# Editing a minibinder against the exodeoxyribonuclease 7 small subunit

The target was the small subunit of bacterial exodeoxyribonuclease 7: MSDKKTQTFETQLEKLEEIVGQLESGELNLDDSLKKFEEGVQLFKSCKDKLSKAEKKIAQLNESLNEEELD

The starting design was a 90-residue minibinder: NNSKSRENLTPEERRRQRAEFARFIKIALPFLPAAADMIKKLEGIIEKLENNPDKSKAEAKLLKQAKRLKRITERRTAIAPRLLAEVFAN

The two are predicted to dock like this:
């Protein structure tokens, strides 16, 4: 239960991919398609945020390694 | 002179179509430029990391995630014109 509140980037990518597959299938009516598309936009925004955080973390790690030479 | 062939819909059908169009525009219009911007950013990340032969585990994971997100985003972008056409077909 608690693990479902802390979604990883990979879990969000899996959900996005599932939503896209459902939309591509053509099995949804228009109402459900718009709902799924909107759901995907919210997940897309979350993925964008996690991507930016991952980039920052890697950049900070590289800077920390350079600073280890200072003393 | 009547470019309003959709006026043949019942008043209720016309109201529904306008609501669906407004909902689609609210959702899709900000998404499409954001998706294009994201794809450009992901292409840059992918190129940088693929050219690094000594990627860390974190960098290799980010490369995989970036490729997956780019593919998903391209597929979602391709769906938007189809949904718009469906709004007008109803």
């Amino acid at each position: 239960m608690s693990d479902k509140k802390t979604q990883t980037f990979e879990t969000q990518l899996e959900k996005l991919e599932e939503i896209v597959g459902q939309l591509e299938s053509g099995e949804l009516n228009l109402d459900d398609s718009l709902k799924k598309f909107e759901e995907g936009v919210q997940l897309f925004k979350s993925c964008k945020d996690k991507l930016s955080k991952a980039e920052k973390k890697i950049a900070q790690l590289n800077e920390s390694l350079n600073e280890e030479e200072l003393d | 002179n009547n470019s309003k062939s959709r006026e043949n819909l019942t008043p209720e059908e016309r109201r529904r179509q306008r609501a669906e169009f407004a909902r689609f525009i609210k959702i899709a219009l900000p998404f499409l430029p954001a998706a294009a911007d994201m794809i450009k950013k992901l292409e840059g990340i992918i190129e940088k990391l693929e050219n690094n032969p000594d990627k860390s585990k974190a960098e290799a994971k980010l490369l995989k995630q970036a490729k997956r997100l780019k593919r998903i985003t391209e597929r979602r972008t391709a769906i938007a014109p189809r949904l718009l056409a469906e709004v007008f077909a109803n």

The site lay along the target's helices. Its hydrophobic surface included F9, L13, L16, V20 and L23 on one stretch, and L30, L34, F37, V41, F44, L51 and I58 on the next. Acidic target residues lined the edges, among them E10, E17, E24, D31 and E55. The binder covered this surface with two helices, called helix 1 and helix 2 here.

All structures and effects on binding described below were computed, and none was measured. Each variant was made from the best design so far, the working design, and compared with it.

## 1. N2S and Q65D

The variant with N2S and Q65D had lower predicted affinity for the target than the working design. Binder position 2, in a loop, made no lasting contact with either side chain. On helix 2, Q65 had rested against the target's F9 and L13 and hydrogen-bonded to its E10. D65 kept the hydrophobic neighbors but put a negative charge beside E10.

Trading a hydrogen bond for repulsion was the likely cause, although the edits were not tested separately. Both were dropped.

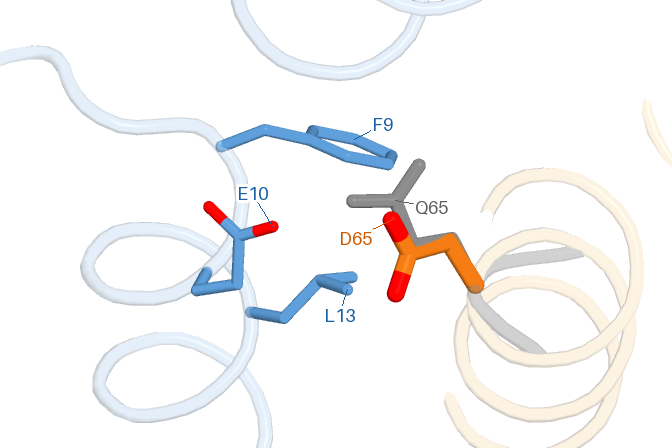
Q65D is shown beside target F9, E10 and L13, with the old side chain in gray, the new one in orange and the target's residues in blue. In every panel, a dashed line is a polar contact in that particular model; the text goes by what most predictions agree on, which may be fewer bonds.

## 2. I72T

In silico, I72T sharply lowered affinity for the target. I72, on binder helix 2, had nestled against the target's L13, L16 and E17. Threonine kept L16 and E17 and reached V20, but lost L13. Binder R68 also gained a salt bridge to target E10, which did not make up the difference.

Threonine is branched like isoleucine, but it is smaller and carries a hydroxyl. It probably filled this leucine-lined patch less well while burying a polar group. I72 stayed.

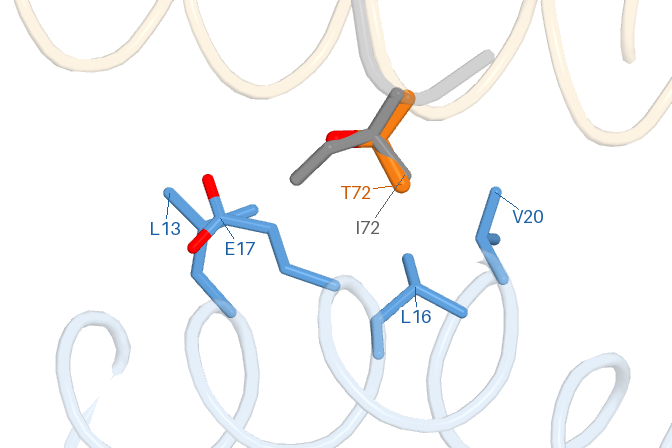
I72T is shown with target L13, L16, E17 and V20.

## 3. V87D

For V87D, the predicted effect on binding was strongly unfavorable. V87 had sat near the end of binder helix 2, against the target's L30. With aspartate there, the binder could not be placed reliably on the target, so its new contacts were unknown.

A carboxylate is costly to remove from water, and a leucine offers it nothing in return, which may explain the result. The edit was discarded.

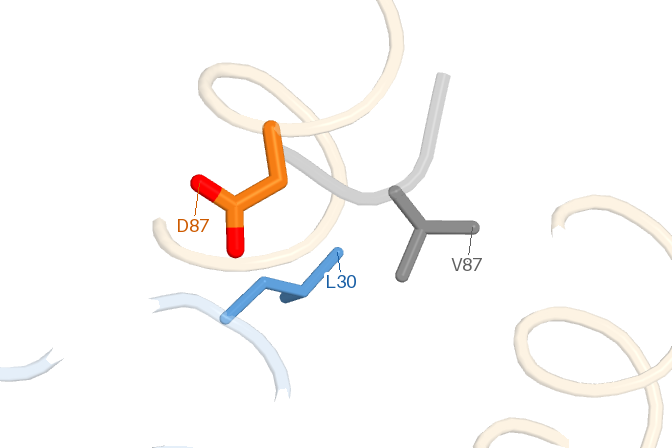
V87D is shown near target L30, with the variant laid onto the earlier design's pose.

## 4. E86W

The E86W variant's predicted affinity for the target decreased. E86, on binder helix 2, had only grazed target L30. Tryptophan lay against the target's L23, S33 and F37 and hydrogen-bonded to the backbone of L23.

The binder also shifted. On helix 1, F24 gained contact with target F37, but E20 left target L30, and R23 lost its salt bridge to target D31 and its contact with L34. Making room for the bulky ring seemed to cost more elsewhere than it earned locally, and E86 was retained.

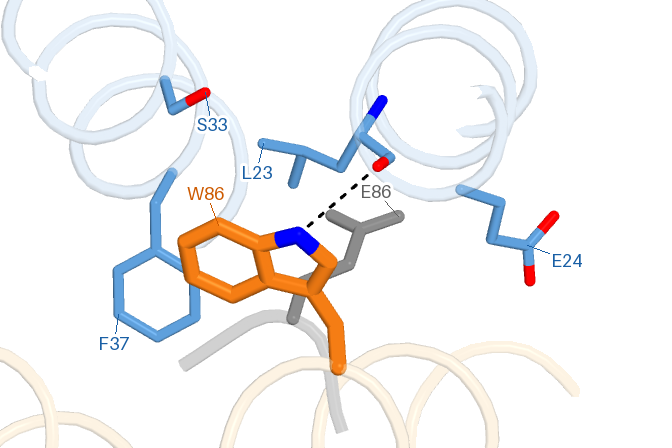
E86W is shown with target L23, E24, S33 and F37, with the old binder laid onto the new pose.

## 5. R18D and E43D

If R18D and E43D were made, the prediction was that binding would improve. Both positions lay on binder helix 1, and neither held a steady contact with the target before or after. Elsewhere, binder R68 gained a salt bridge to target E10, while binder F31 and M38 lost touch with target V41 and L51, respectively.

These contacts did not explain the gain, and neither edit could be credited alone. Both were carried into the working design.

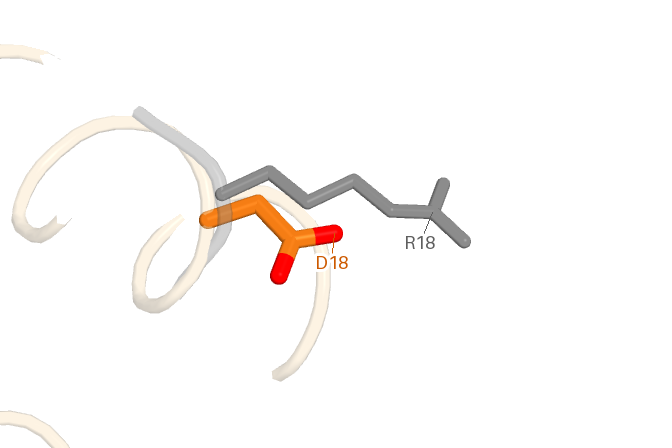
R18D is shown in close-up, with no target residue near enough to be drawn.

## 6. E59K and R68D

The variant with E59K and R68D had far lower predicted affinity than the working design. Both edits reversed a charge on binder helix 2. E59 had touched the target's I58 and hydrogen-bonded to its N62. R68 had formed salt bridges with target E10 and E17 while lying against L13 and E14.

No dependable model of the new complex emerged. An aspartate facing that cluster of glutamates would plausibly be repelled, but E59K may have contributed too. Neither edit was kept.

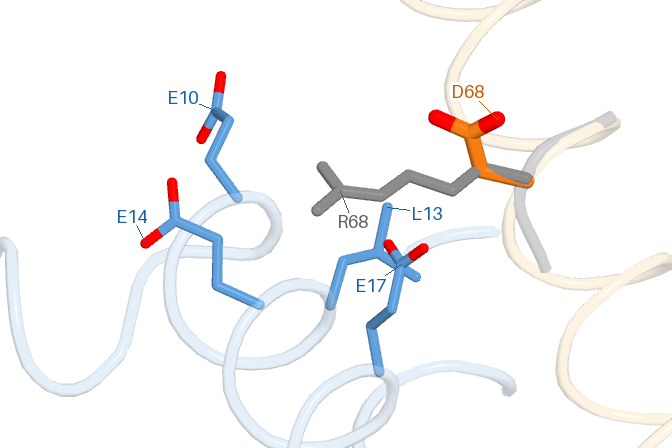
R68D is shown with target E10, L13, E14 and E17.

## 7. T73L and R75I

In silico, T73L and R75I together lowered affinity for the target. On binder helix 2, leucine at 73 met target F44, as threonine had. Isoleucine at 75 preserved the contacts with target V20 and E24 but could not replace arginine's salt bridges to E17 and E24.

Other contacts were reshuffled. Binder F21 replaced E20 against target L30, and binder F31 regained target V41, while binder I27 and R68 lost target F37 and E14, respectively. The missing salt bridges were a reasonable suspect, though the pairing left the blame uncertain. The working design stayed as it was.

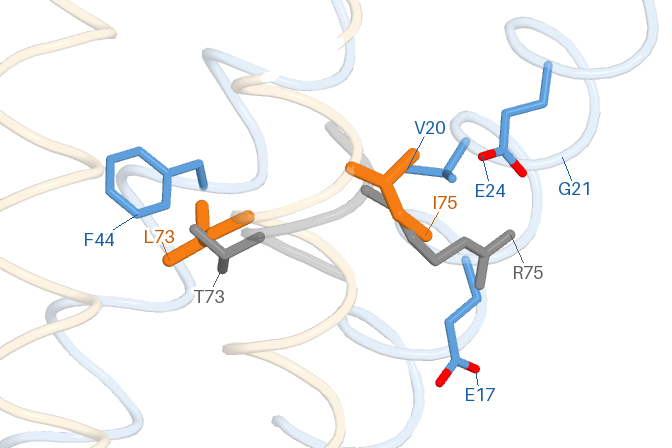
R75I and T73L are shown with target E17, V20, G21, E24 and F44.

## 8. I45K and R68D

For I45K with R68D, the computed verdict on binding was unfavorable. I45, on binder helix 1, had leaned on target L51 and E55. Lysine gave up L51 and formed a salt bridge with E55, while binder K41 lost its own bridge to that glutamate. On helix 2, D68 kept target L13 but lost the links to E10, E14 and E17. Target L51 also exchanged binder L42 for L62 and Q65 as partners.

Aspartate beside the acidic patch may again have hurt, as may the loss of a hydrophobic side chain at 45. Their effects could not be separated, and both edits were dropped.

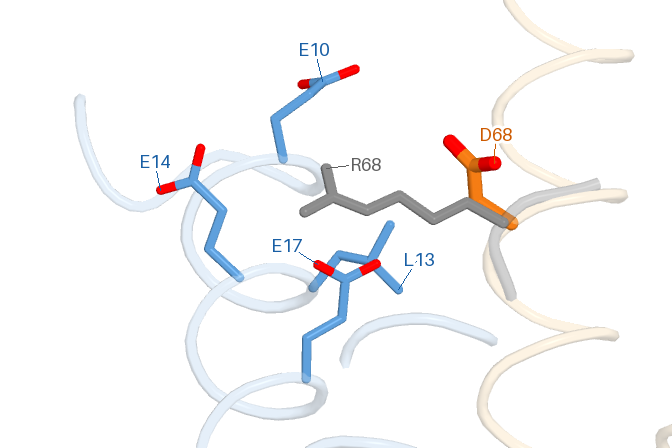
R68D is drawn beside the target's E10, L13, E14 and E17.

## 9. S3N

The S3N variant's predicted affinity for the target was maintained. Position 3 lay in the loop at the binder's N-terminus, where neither serine nor asparagine made a persistent contact with the target. Swapping small polar residues outside the interface presumably changed little that mattered. The edit was not carried forward.

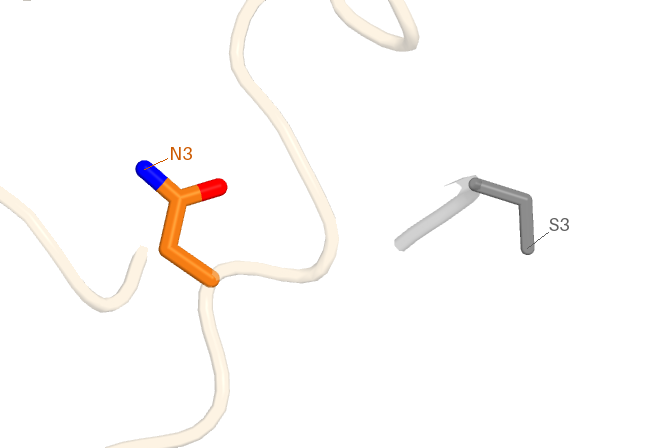
S3N is shown with the old binder laid onto the new pose and no target residue close enough to draw.

## 10. R76L

If R76L were made, binding would be expected to improve. R76, on binder helix 2, had lain among the target's V20, F37, G40 and V41, with a hydrogen bond to the backbone of F37. Leucine kept V20, F37 and G40, giving up V41 and the hydrogen bond. On helix 1, binder F31 and M38 recovered their contacts with target V41 and L51.

Arginine had carried a charge into a nonpolar hollow without a salt bridge to balance it. Leucine probably occupied the same space without that cost. R76L joined R18D and E43D in the working design.

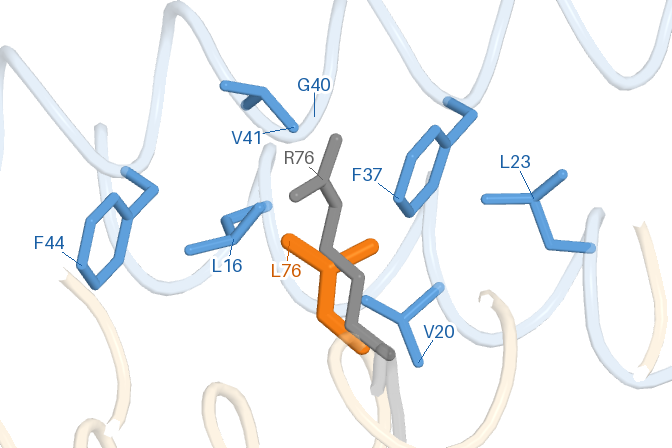
R76L is shown among target L16, V20, L23, F37, G40, V41 and F44.

## 11. K41N

Variant K41N had predicted affinity similar to that of the working design. K41, on binder helix 1, had formed a salt bridge with target E55, which the shorter, neutral asparagine hardly reached. Binder M38 lost target L51, and binder E20 no longer sat close to the like charge of target D31.

The salt bridge apparently added little, as is common for ion pairs exposed to water, or else the small changes canceled out. K41 stayed.

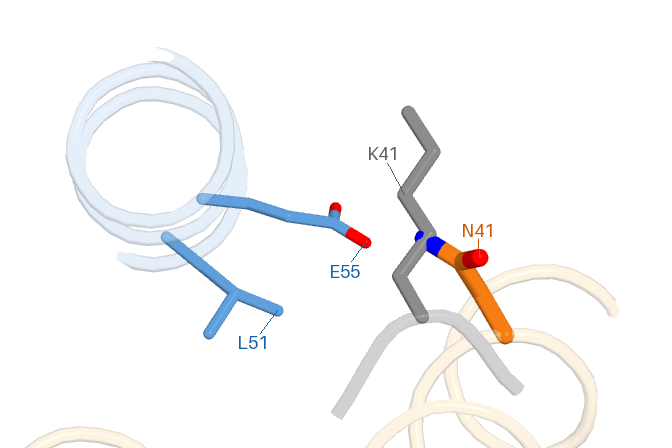
K41N is shown with target L51 and E55.

## 12. R68V

In silico, R68V left affinity for the target about the same. In this working design, R68 on helix 2 touched target L13 and formed a salt bridge with E17. Valine kept only L13. Meanwhile binder R82 gained a hydrogen bond to the backbone of target L23, and the close approach of binder E20 to target D31 disappeared.

A positive charge at 68 thus seemed dispensable. That suggested the R68D variants had suffered from the added negative charge or from their companion edits, more than from losing arginine. R68V was not adopted.

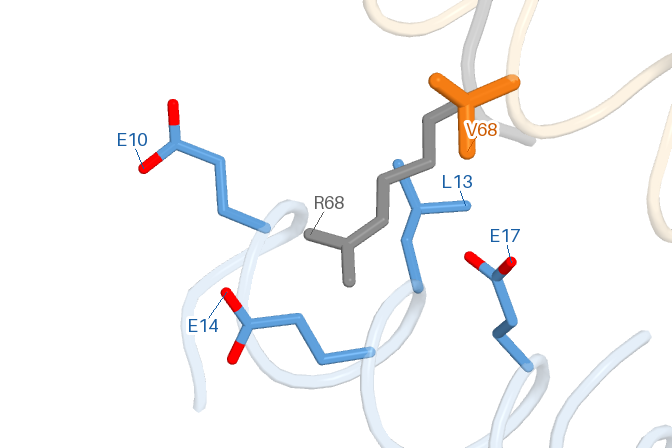
R68V is shown with target E10, L13, E14 and E17.

## 13. L42I

For L42I, the predicted effect on binding was neutral. At this position on binder helix 1, leucine and isoleucine both sat against target L51. That target residue gained binder L69 as a neighbor and lost M38. The isomers appeared to offer equivalent hydrophobic cover, and L42 was left in place.

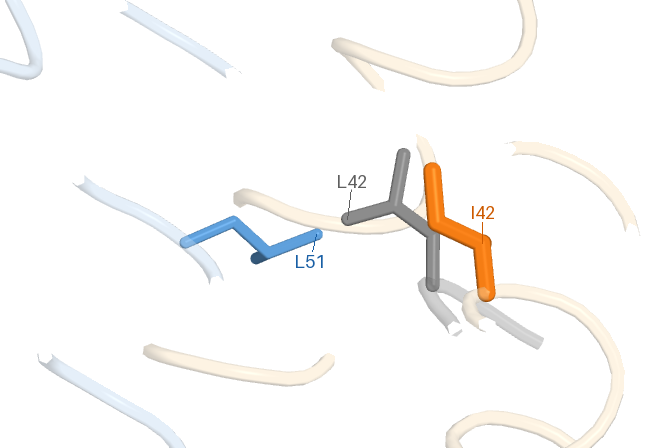
L42I is shown beside target L51.

## 14. A58Q

The A58Q variant's modeled affinity for the target held steady. A58, on binder helix 2, had only brushed target K57, whereas the longer glutamine reached target I58. Binder E20 also ceased to crowd target D31. The added contact, near one end of the interface, was perhaps too peripheral to matter. The edit was set aside.

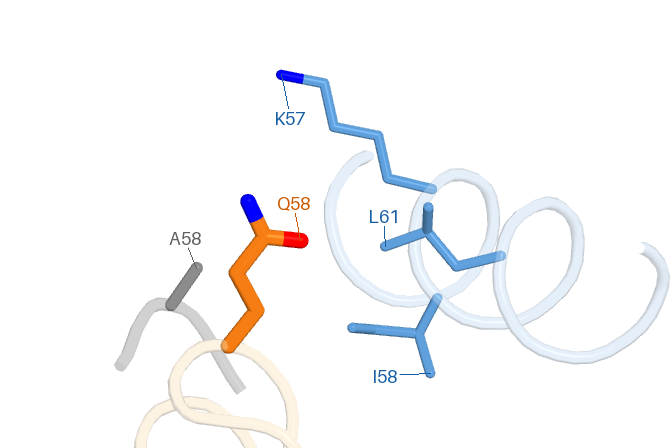
A58Q is shown with target K57, I58 and L61.

## 15. L42I and R82E

If L42I and R82E were made, binding was predicted to be essentially untouched. Binder I42 again met target L51, which again traded binder M38 for L69. On helix 2, R82 had only skimmed target L23 and E24, and glutamate made no stable contact. Binder L62 picked up target E55.

Since L42I alone had been neutral, R82E seemed to matter little too, probably because its side chain could stay clear of the target. Neither edit was kept.

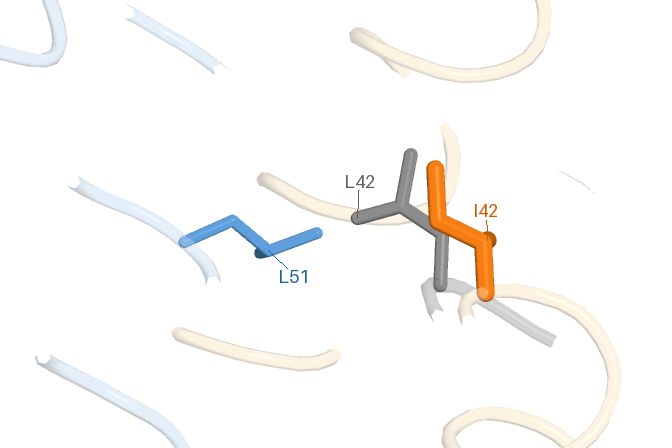
The L42I edit of this pair is shown with target L51.

## 16. K48E

Variant K48E had about the same predicted affinity as the working design. Neither lysine nor glutamate at this position on binder helix 1 engaged the target consistently. The charge reversal was likely tolerated because it had no close partner to lose or repel. K48 was retained.

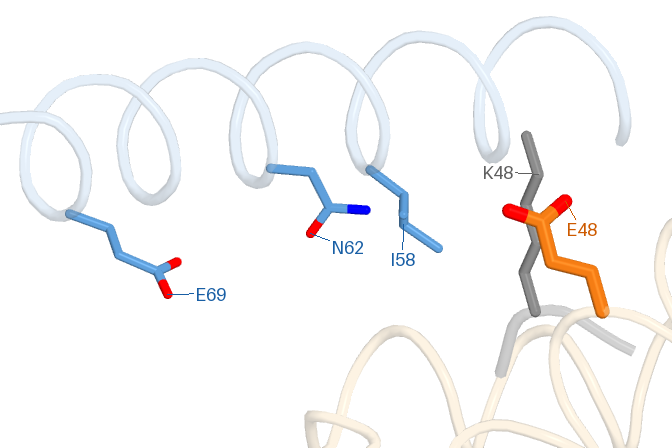
The binder's K48E is shown with target I58, N62 and E69.

## The final design

The best design carried R18D, E43D and R76L: NNSKSRENLTPEERRRQDAEFARFIKIALPFLPAAADMIKKLDGIIEKLENNPDKSKAEAKLLKQAKRLKRITERLTAIAPRLLAEVFAN

Its predicted binding was far better than that of the starting design, and its interface was modeled with confidence.

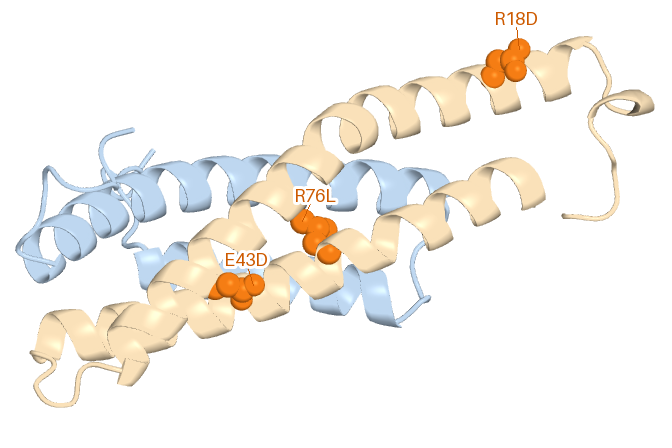
The whole final complex is shown with the target in pale blue, the binder in pale orange and the side chains that differ from the start as orange spheres.

## What this target wants from a binder

The predictions favored a continuous hydrophobic face across both binder helices. On helix 2, the clearest preferences were isoleucine over threonine at 72, against target L13 and L16; leucine over arginine at 76, against target V20, F37 and G40; and valine over aspartate at 87, against target L30. Binder L62, L69, I79 and L83 extended that face, as did F24, I27, F31 and M38 on helix 1, though none was edited. Position 42 accepted leucine or isoleucine.

Along the acidic rim, the predictions favored keeping a neutral glutamine at binder position 65 and an arginine at 75, facing target E17 and E24. Both preferences came from paired edits, as did the case for keeping I45 and the unexplained benefit of D18 with D43. The salt bridges from binder K41 and R68 could each be given up with little predicted change.

The changes to avoid, by these predictions, were polar or charged side chains in the hydrophobic face, probably aspartates aimed at target E10 and E17, and a bulky ring at binder position 86 that shifted the whole pose.